Let's begin with a tryptophan. It sits in a loop of our target, a plasmid pRiA4b ORF-3 family protein from an Actinomycetes bacterium, and offers a broad aromatic face for a partner to cover.

Here is the target, possibly a single domain of the protein: MAAETYVFRAGLGGFRGVSRKLAVRNDETLADLHQLLQFAFEWDDDHLYSFWLSGTFWDRQPGSEYTCPSPWPEPGVRSARVRLDRLGLRVGQKIAYVFDFGDEWRVRLTLAEIRPASAGACPPILDSRGEAPPQYGYDDEELAETA

And here is our starting minibinder, 94 residues long: QIDEEDLDDYLLVRFAFVLVNADGETIRIFIFLLIDREEYEENEEEFEEFIEAIFEALKEKAKEFADELGYDLLKSGAKISPNPAAFFRRRRRR

Predicted structure:
Amino acid sequence: MAAETYVFRAGLGGFRGVSRKLAVRNDETLADLHQLLQFAFEWDDDHLYSFWLSGTFWDRQPGSEYTCPSPWPEPGVRSARVRLDRLGLRVGQKIAYVFDFGDEWRVRLTLAEIRPASAGACPPILDSRGEAPPQYGYDDEELAETA
Amino acid sequence: QIDEEDLDDYLLVRFAFVLVNADGETIRIFIFLLIDREEYEENEEEFEEFIEAIFEALKEKAKEFADELGYDLLKSGAKISPNPAAFFRRRRRR
Repeated sequence: MAAETYVFRAGLGGFRGVSRKLAVRNDETLADLHQLLQFAFEWDDDHLYSFWLSGTFWDRQPGSEYTCPSPWPEPGVRSARVRLDRLGLRVGQKIAYVFDFGDEWRVRLTLAEIRPASAGACPPILDSRGEAPPQYGYDDEELAETA
Repeated sequence: QIDEEDLDDYLLVRFAFVLVNADGETIRIFIFLLIDREEYEENEEEFEEFIEAIFEALKEKAKEFADELGYDLLKSGAKISPNPAAFFRRRRRR
């Protein structure tokens, strides 16, 4: 079957008006989505990251968390090296994502649309709103974290 | 003494532990290790076993620390970062 395109809206937590609309193929992985998120929000230093398919950040519910691929897996946590089309995602589904467990960049993802293969190829970034903030603060360790 | 130019000769290993209590308050612990890039690339399996041993020891210490504080270990992880120079540029804050 020809590849479908999953279209996500990605809102950056704490930064109203900063969002991206992202296109990934159904046969791409959560790890590929992570790479696209880094590109879209202009993060150039890579960190540990996780997704929660429950839509709740730091959810302890078993089976919710998919974390960055590693030779040192955490028991009971799945790898983000998993195809999107094997996750049972449906339009409207919310997914929580954290990049950098220290500075905790939160992204709230919504699967907005699944485009059929007949729609053709999409660029990976379909829409970009607001400037991405700097990955790190300038002078303040206490730069306010946003909710 | 390692200056910023020499950081390209290294990989950065990041260890992270997130502790949480019943009220949802968190404590975050990070440990960093620099390893020689060429040595790692020539001896990947040996270094990955070494890193695993360190990670497991740190995880046990994190669990002990959590128990003493009335916290649980919510998340543990280890990752090799290929670009330690970017890490140290960020830490300068300017």

Every structure and every verdict you'll hear is computed, and none is measured.

That tryptophan is the target's Trp72. The binder surrounds it with Glu48, Ile51, Glu52 and Phe55 from its third helix, and Ala78 and Ile80 from its third strand. Elsewhere, the target presents aromatic Trp58 and Phe101, and an acidic loop containing Asp45 and Asp46. Each round makes replacements in the best design so far, which I'll call the template.

We start with L74V+R90I, and the binder bearing these is predicted to engage the target far less tightly than the template does. In the template, Leu74 on the third strand rests against the target's Trp58 and Arg60. The binder's loop residue Arg90 forms a salt bridge with Asp45, hydrogen-bonds to His47 and lies against Tyr136. Valine has less reach and isoleucine has no charge, but the variant cannot be placed reliably, and we can't apportion the blame.

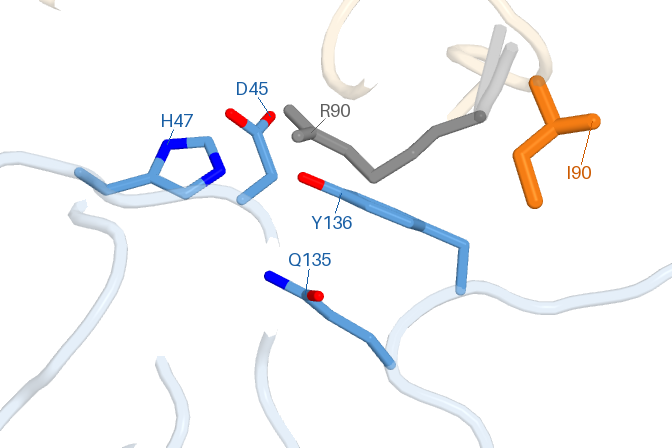
R90I near the target's Asp45, His47 and Tyr136, with the variant laid onto the earlier pose, the old side chain gray, the new one orange and target residues blue. Only one of the repeated predictions is pictured each time, with dashes for its possible hydrogen bonds; the text goes by what most predictions agree on, which may be fewer bonds.

Next is R93M, which is predicted to perform worse against the target than the template. Arg93, near the binder's tail, only grazes the target's Gly137, Tyr138 and Asp140, yet with methionine the binding arrangement becomes uncertain. Such light contacts don't explain that, though a positive charge may help near this acidic stretch.

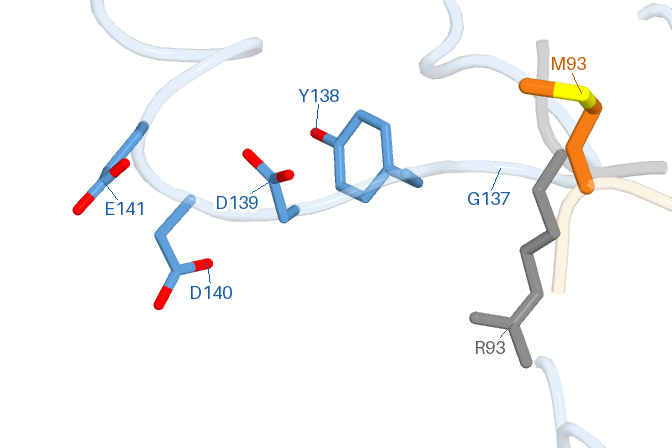
R93M beside the target's Gly137, Tyr138 and Asp140.

Now G77Y+K79E, both on the third strand. Honestly, this mutant looks like a step backward in the prediction. Gly77 just brushes the target's Leu48, while Lys79 pairs with Asp46, hydrogen-bonds to the backbone of His47, and leans on His47 and Leu48. No dependable complex emerges. Glutamate could repel Asp46, and tyrosine might not fit where glycine did; either could be responsible.

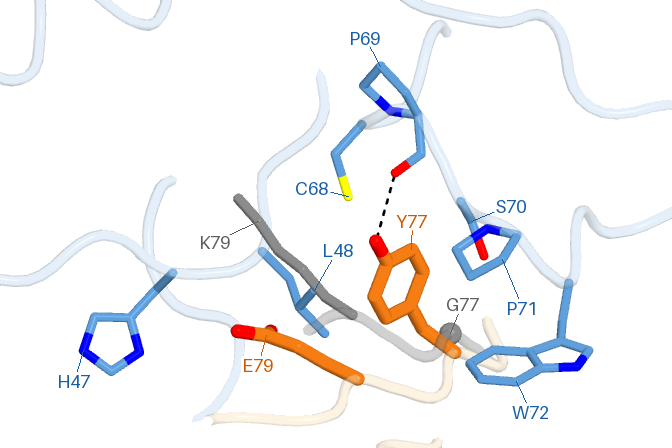
G77Y+K79E with the target's His47, Leu48, Ser70 and Trp72.

With S76T, the binder is expected to engage the target about as tightly as the template does. This third-strand position makes a backbone hydrogen bond to the target's Glu74, which threonine preserves, as you might expect of a main-chain contact. The binder's Asp72 also picks up a salt bridge to Arg60, without evident benefit. We still have our starting template.

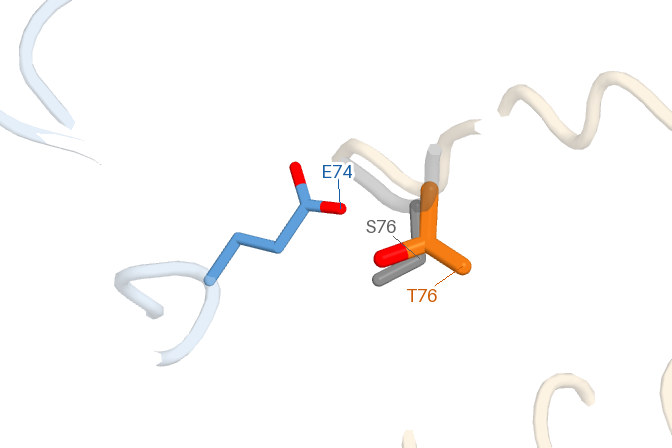
S76T next to the target's Glu74.

The I80E variant performs far worse than the template in the calculation. The binder's Ile80 lies against the target's Trp72, and once it is glutamate, no convincing pose is found. The likely reason is that a carboxylate gives up favorable hydration to sit against that ring, where a hydrocarbon is comfortable.

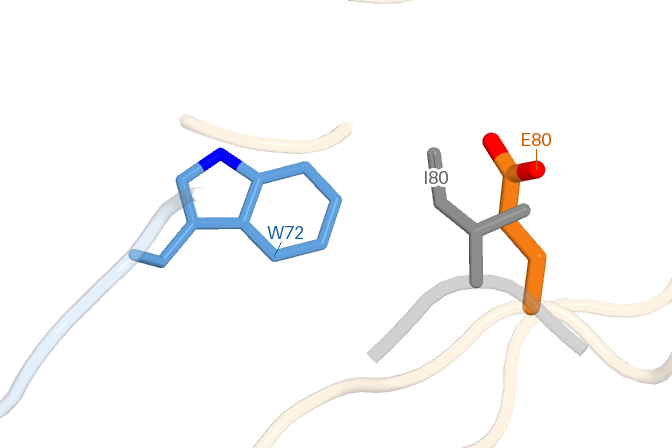
I80E at the target's Trp72.

One residue along, S81R looks like a large step backward for predicted binding. The binder's Ser81 makes only glancing contact with the target's Asp46. Arginine might seem a natural partner for that acid, but the model no longer settles on a complex. Perhaps the long side chain lacks room; the contacts can't tell us.

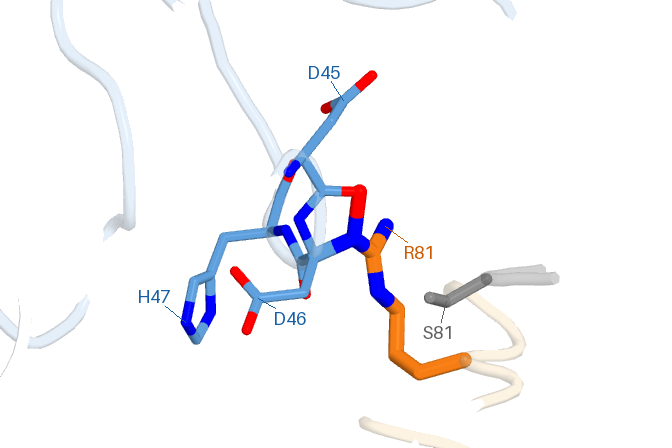
S81R near the target's Asp45, Asp46 and His47.

We move to the second strand for F30I, and this binder is predicted to engage the target more tightly than the template does. Phe30 lay against the target's Phe101 and Gly102. Isoleucine keeps only Gly102, while the binder's Ala16 now meets Phe101. A smaller hydrophobic side chain may let the sheet settle closer to this loop. F30I becomes part of the template.

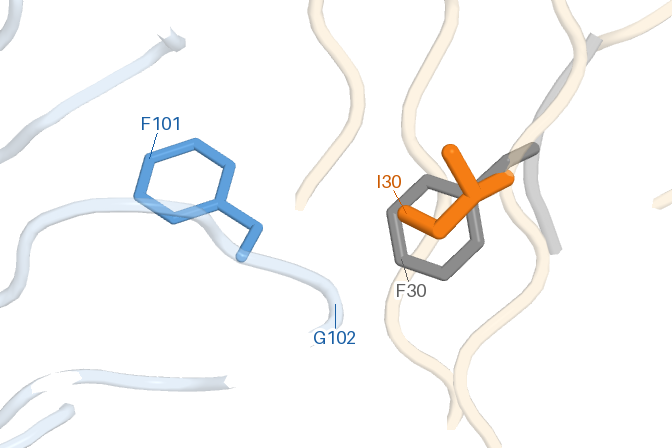
F30I against the target's Phe101 and Gly102.

The R90M variant is computed to perform on par with that new template. Here the binder's Arg90 rests on the target's Tyr138, without its original salt bridge, and methionine rests on Tyr136 instead. Either long side chain can apparently lie along a tyrosine, so arginine stays.

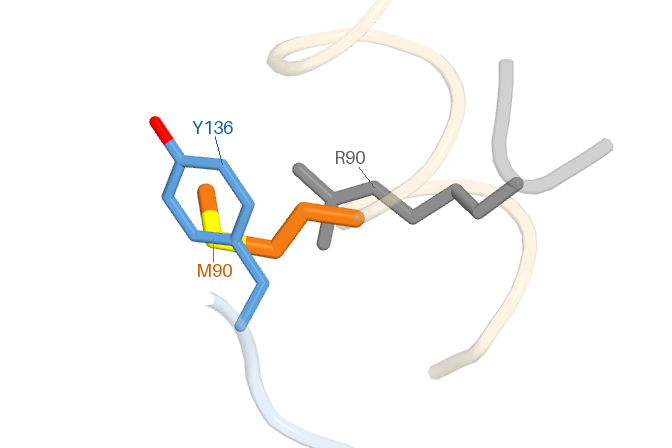
R90M by the target's Tyr136, with the old binder laid onto the new pose.

Then comes E52G, which looks like an improvement in the model. Glu52, in the third helix, pressed against the target's Trp72, whereas glycine hardly reaches it. Less contact, and a residue that usually destabilizes helices, make this surprising. Removing a charge from beside the ring may outweigh both, though that is an inference. We carry E52G forward alongside F30I.

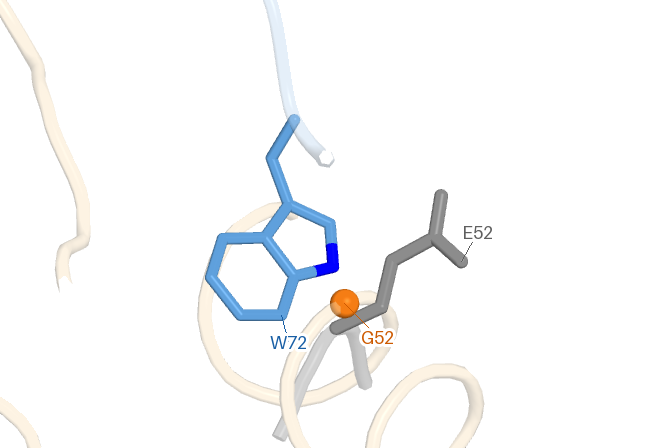
E52G beside the target's Trp72.

The binder bearing R14Y+D72I is expected to hold the target less tightly than the template does. Arg14, on the first strand, pairs with the target's Asp45, hydrogen-bonds to the backbone of Asp46 and contacts His47. Tyrosine instead lies on Leu48 and hydrogen-bonds to Asp100. On the third strand, the binder's Asp72 loses its salt bridge to Arg60, which isoleucine merely skims.

The binder's Lys79 gains packing against Asp46, but its hydrogen bond to the His47 backbone goes, as does Ala78's to Ser70. The combined polar losses may explain the result, but neither replacement is tested alone.

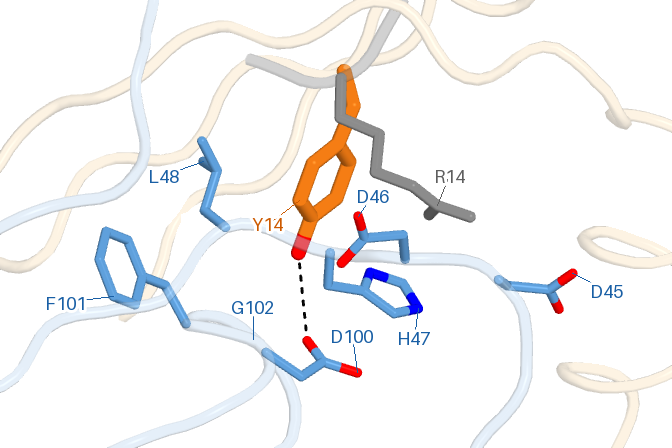
R14Y, one of this round's replacements, among the target's Asp45, His47, Leu48 and Asp100.

For V20T, predicted performance is level with the template's. Valine and threonine are similar in shape, and from this first-strand position both only brush the target's Arg60. The added hydroxyl seems to have little to do, and we keep valine.

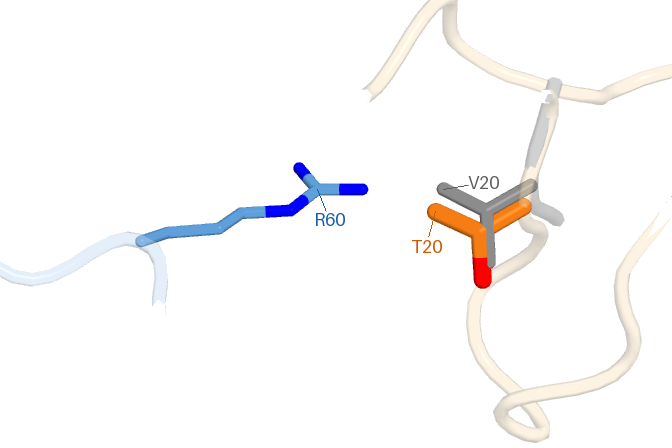
V20T near the target's Arg60.

F87K, in the fourth helix, honestly looks like a wash in the prediction. Phe87 scarcely meets the target's Asp45, while lysine makes a salt bridge with Asp44. The binder's Arg14 gains one with Asp46, and Lys79 switches from Asp46 to Asp45, also bonding to its backbone. Ala78 loses its hydrogen bond to Ser70. The gains and losses seem to cancel, and the template stands.

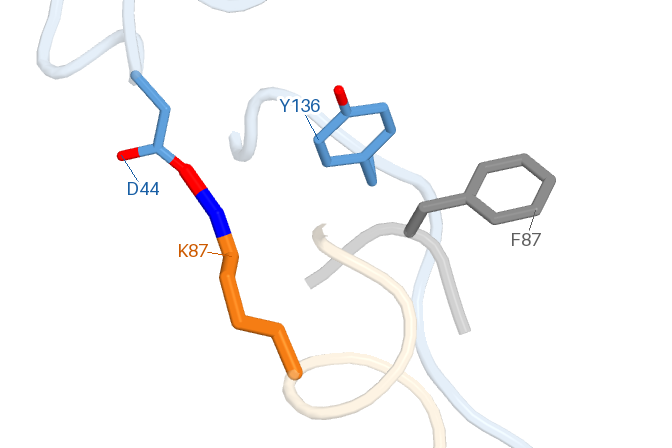
F87K with the target's Asp44 and Tyr136, the old binder laid onto the new pose.

With R90H, the modelled grip on the target is about as tight as the template's. The binder's Arg90 now lies on Tyr136. Histidine keeps that contact, and also touches and hydrogen-bonds to the target's Asp44. An exposed hydrogen bond competes with water, which may be why it earns nothing here. We leave it behind.

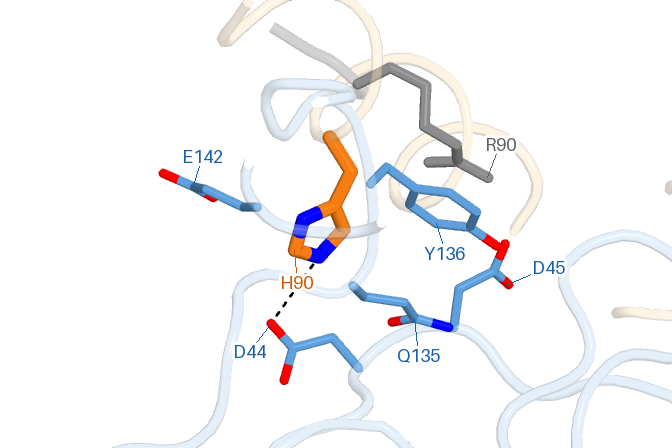
R90H near the target's Asp44 and Tyr136.

The R28F+R90Y variant is predicted to perform on par with the template. Arg28, on the second strand, pairs with the target's Glu104, hydrogen-bonds to the Phe101 backbone and covers Gly102. Phenylalanine trades the polar bonds for wider packing across Trp58, Phe101, Gly102 and Glu104. At binder position 90, tyrosine moves the contact from Tyr136 to Tyr138, and the binder's Ser76 loses its hydrogen bond to Glu74. Packing may be compensating for lost bonds, but we adopt neither replacement.

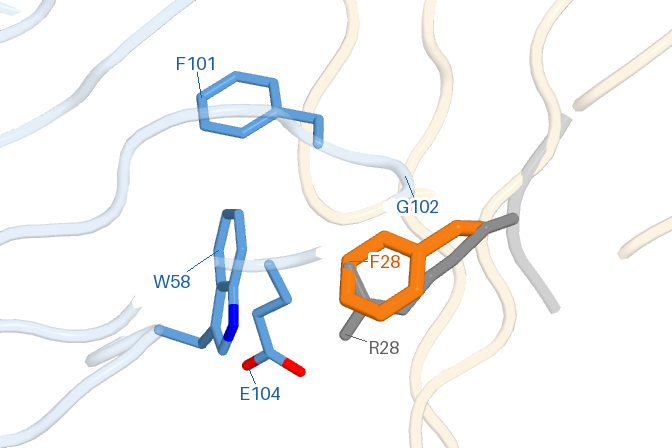
R28F, one of this round's replacements, with the target's Trp58, Phe101, Gly102 and Glu104.

A16I looks like a draw in the calculation. On the first strand, isoleucine meets the target's Phe101 just as alanine did, but the pose shifts. The binder's Lys79 gains packing on Asp46, and Arg91 on Tyr136. Meanwhile Arg14 lifts off His47, Ile30 leaves Gly102, and Ala78 loses its bond to Ser70. Extra bulk seems only to redistribute the contacts, so alanine remains.

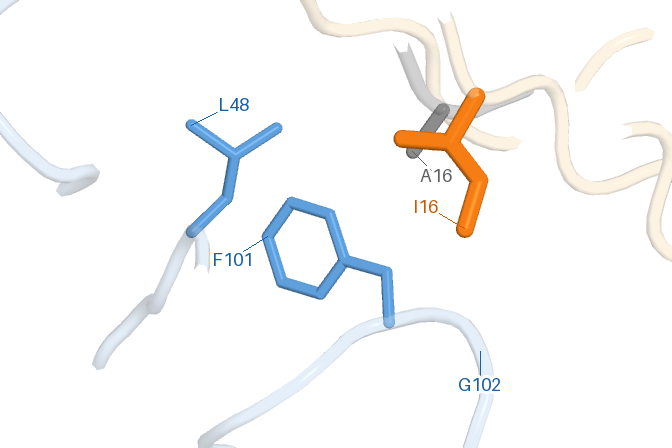
A16I by the target's Leu48, Phe101 and Gly102.

Now take R14E+K75R. This binder is predicted to engage the target more tightly than the template does. Glu14 gives up arginine's bonds to the target's Asp45 and Asp46, but stays against His47 and hydrogen-bonds to it, despite sitting near the like charge of Asp100. On the third strand, Arg75 keeps lysine's packing against Trp58, Glu65, Glu74 and Phe101, its salt bridge to Glu65 and its hydrogen bond to Thr67, while losing the salt bridge to Glu74. The binder's Lys79 trades its bond to the His47 backbone for packing on Asp46.

Arginine's flat guanidinium may suit those aromatic neighbors, but the contacts don't clearly explain the gain, and neither replacement can claim it alone. Both are kept.

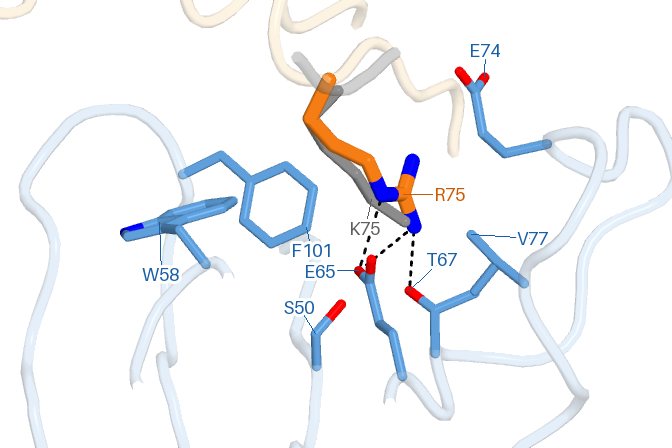
K75R, one of this round's replacements, among the target's Trp58, Glu65, Thr67, Glu74 and Phe101.

That brings us to the best design overall, R14E+F30I+E52G+K75R, which has a confidently modelled interface and is predicted to bind far better than our starting point.

Here is its sequence: QIDEEDLDDYLLVEFAFVLVNADGETIRIIIFLLIDREEYEENEEEFEEFIGAIFEALKEKAKEFADELGYDLLRSGAKISPNPAAFFRRRRRR

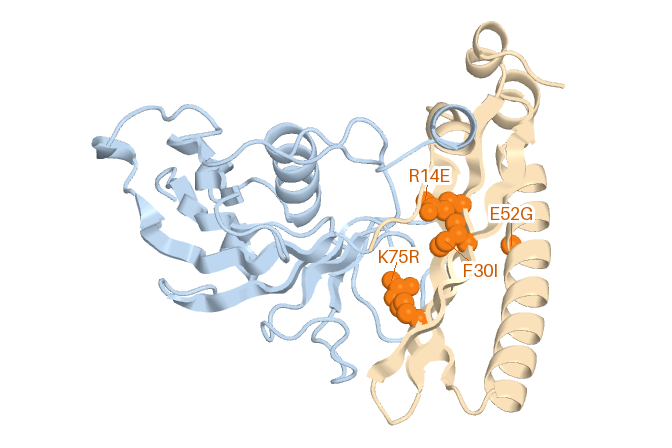
The whole final complex, with the target pale blue, the binder pale orange and the side chains that differ from the start as orange spheres.

So what does this target want? The predictions favor a largely hydrophobic cover for its Trp72, supplied by the binder's Ile51, Phe55, Ala78 and Ile80, with Glu48 adding packing and a backbone hydrogen bond. Avoid glutamate at 80, and prefer glycine to glutamate at 52. Against the target's Phe101 and Gly102, modest hydrophobic side chains suffice: isoleucine beats phenylalanine at binder position 30, and enlarging Ala16 adds nothing.

The binder's third strand carries much of the rest. The favored design has leucine at 74 against Trp58, and long positive side chains at 75 and 79, facing Glu65 and Asp46. It pairs Arg75 with Glu14, which bonds to His47. Keep Ser81 and Arg93, and be wary of the combinations that shorten Leu74, fill Gly77 and reverse Lys79, or remove the charges at both 14 and 72.

Binder positions 20, 76, 87 and 90 tolerate some change, and a new salt bridge or hydrogen bond at the acidic rim is no guarantee of progress. The predictions favor protecting the cover over that tryptophan and choosing side chains that fit, even when they touch less.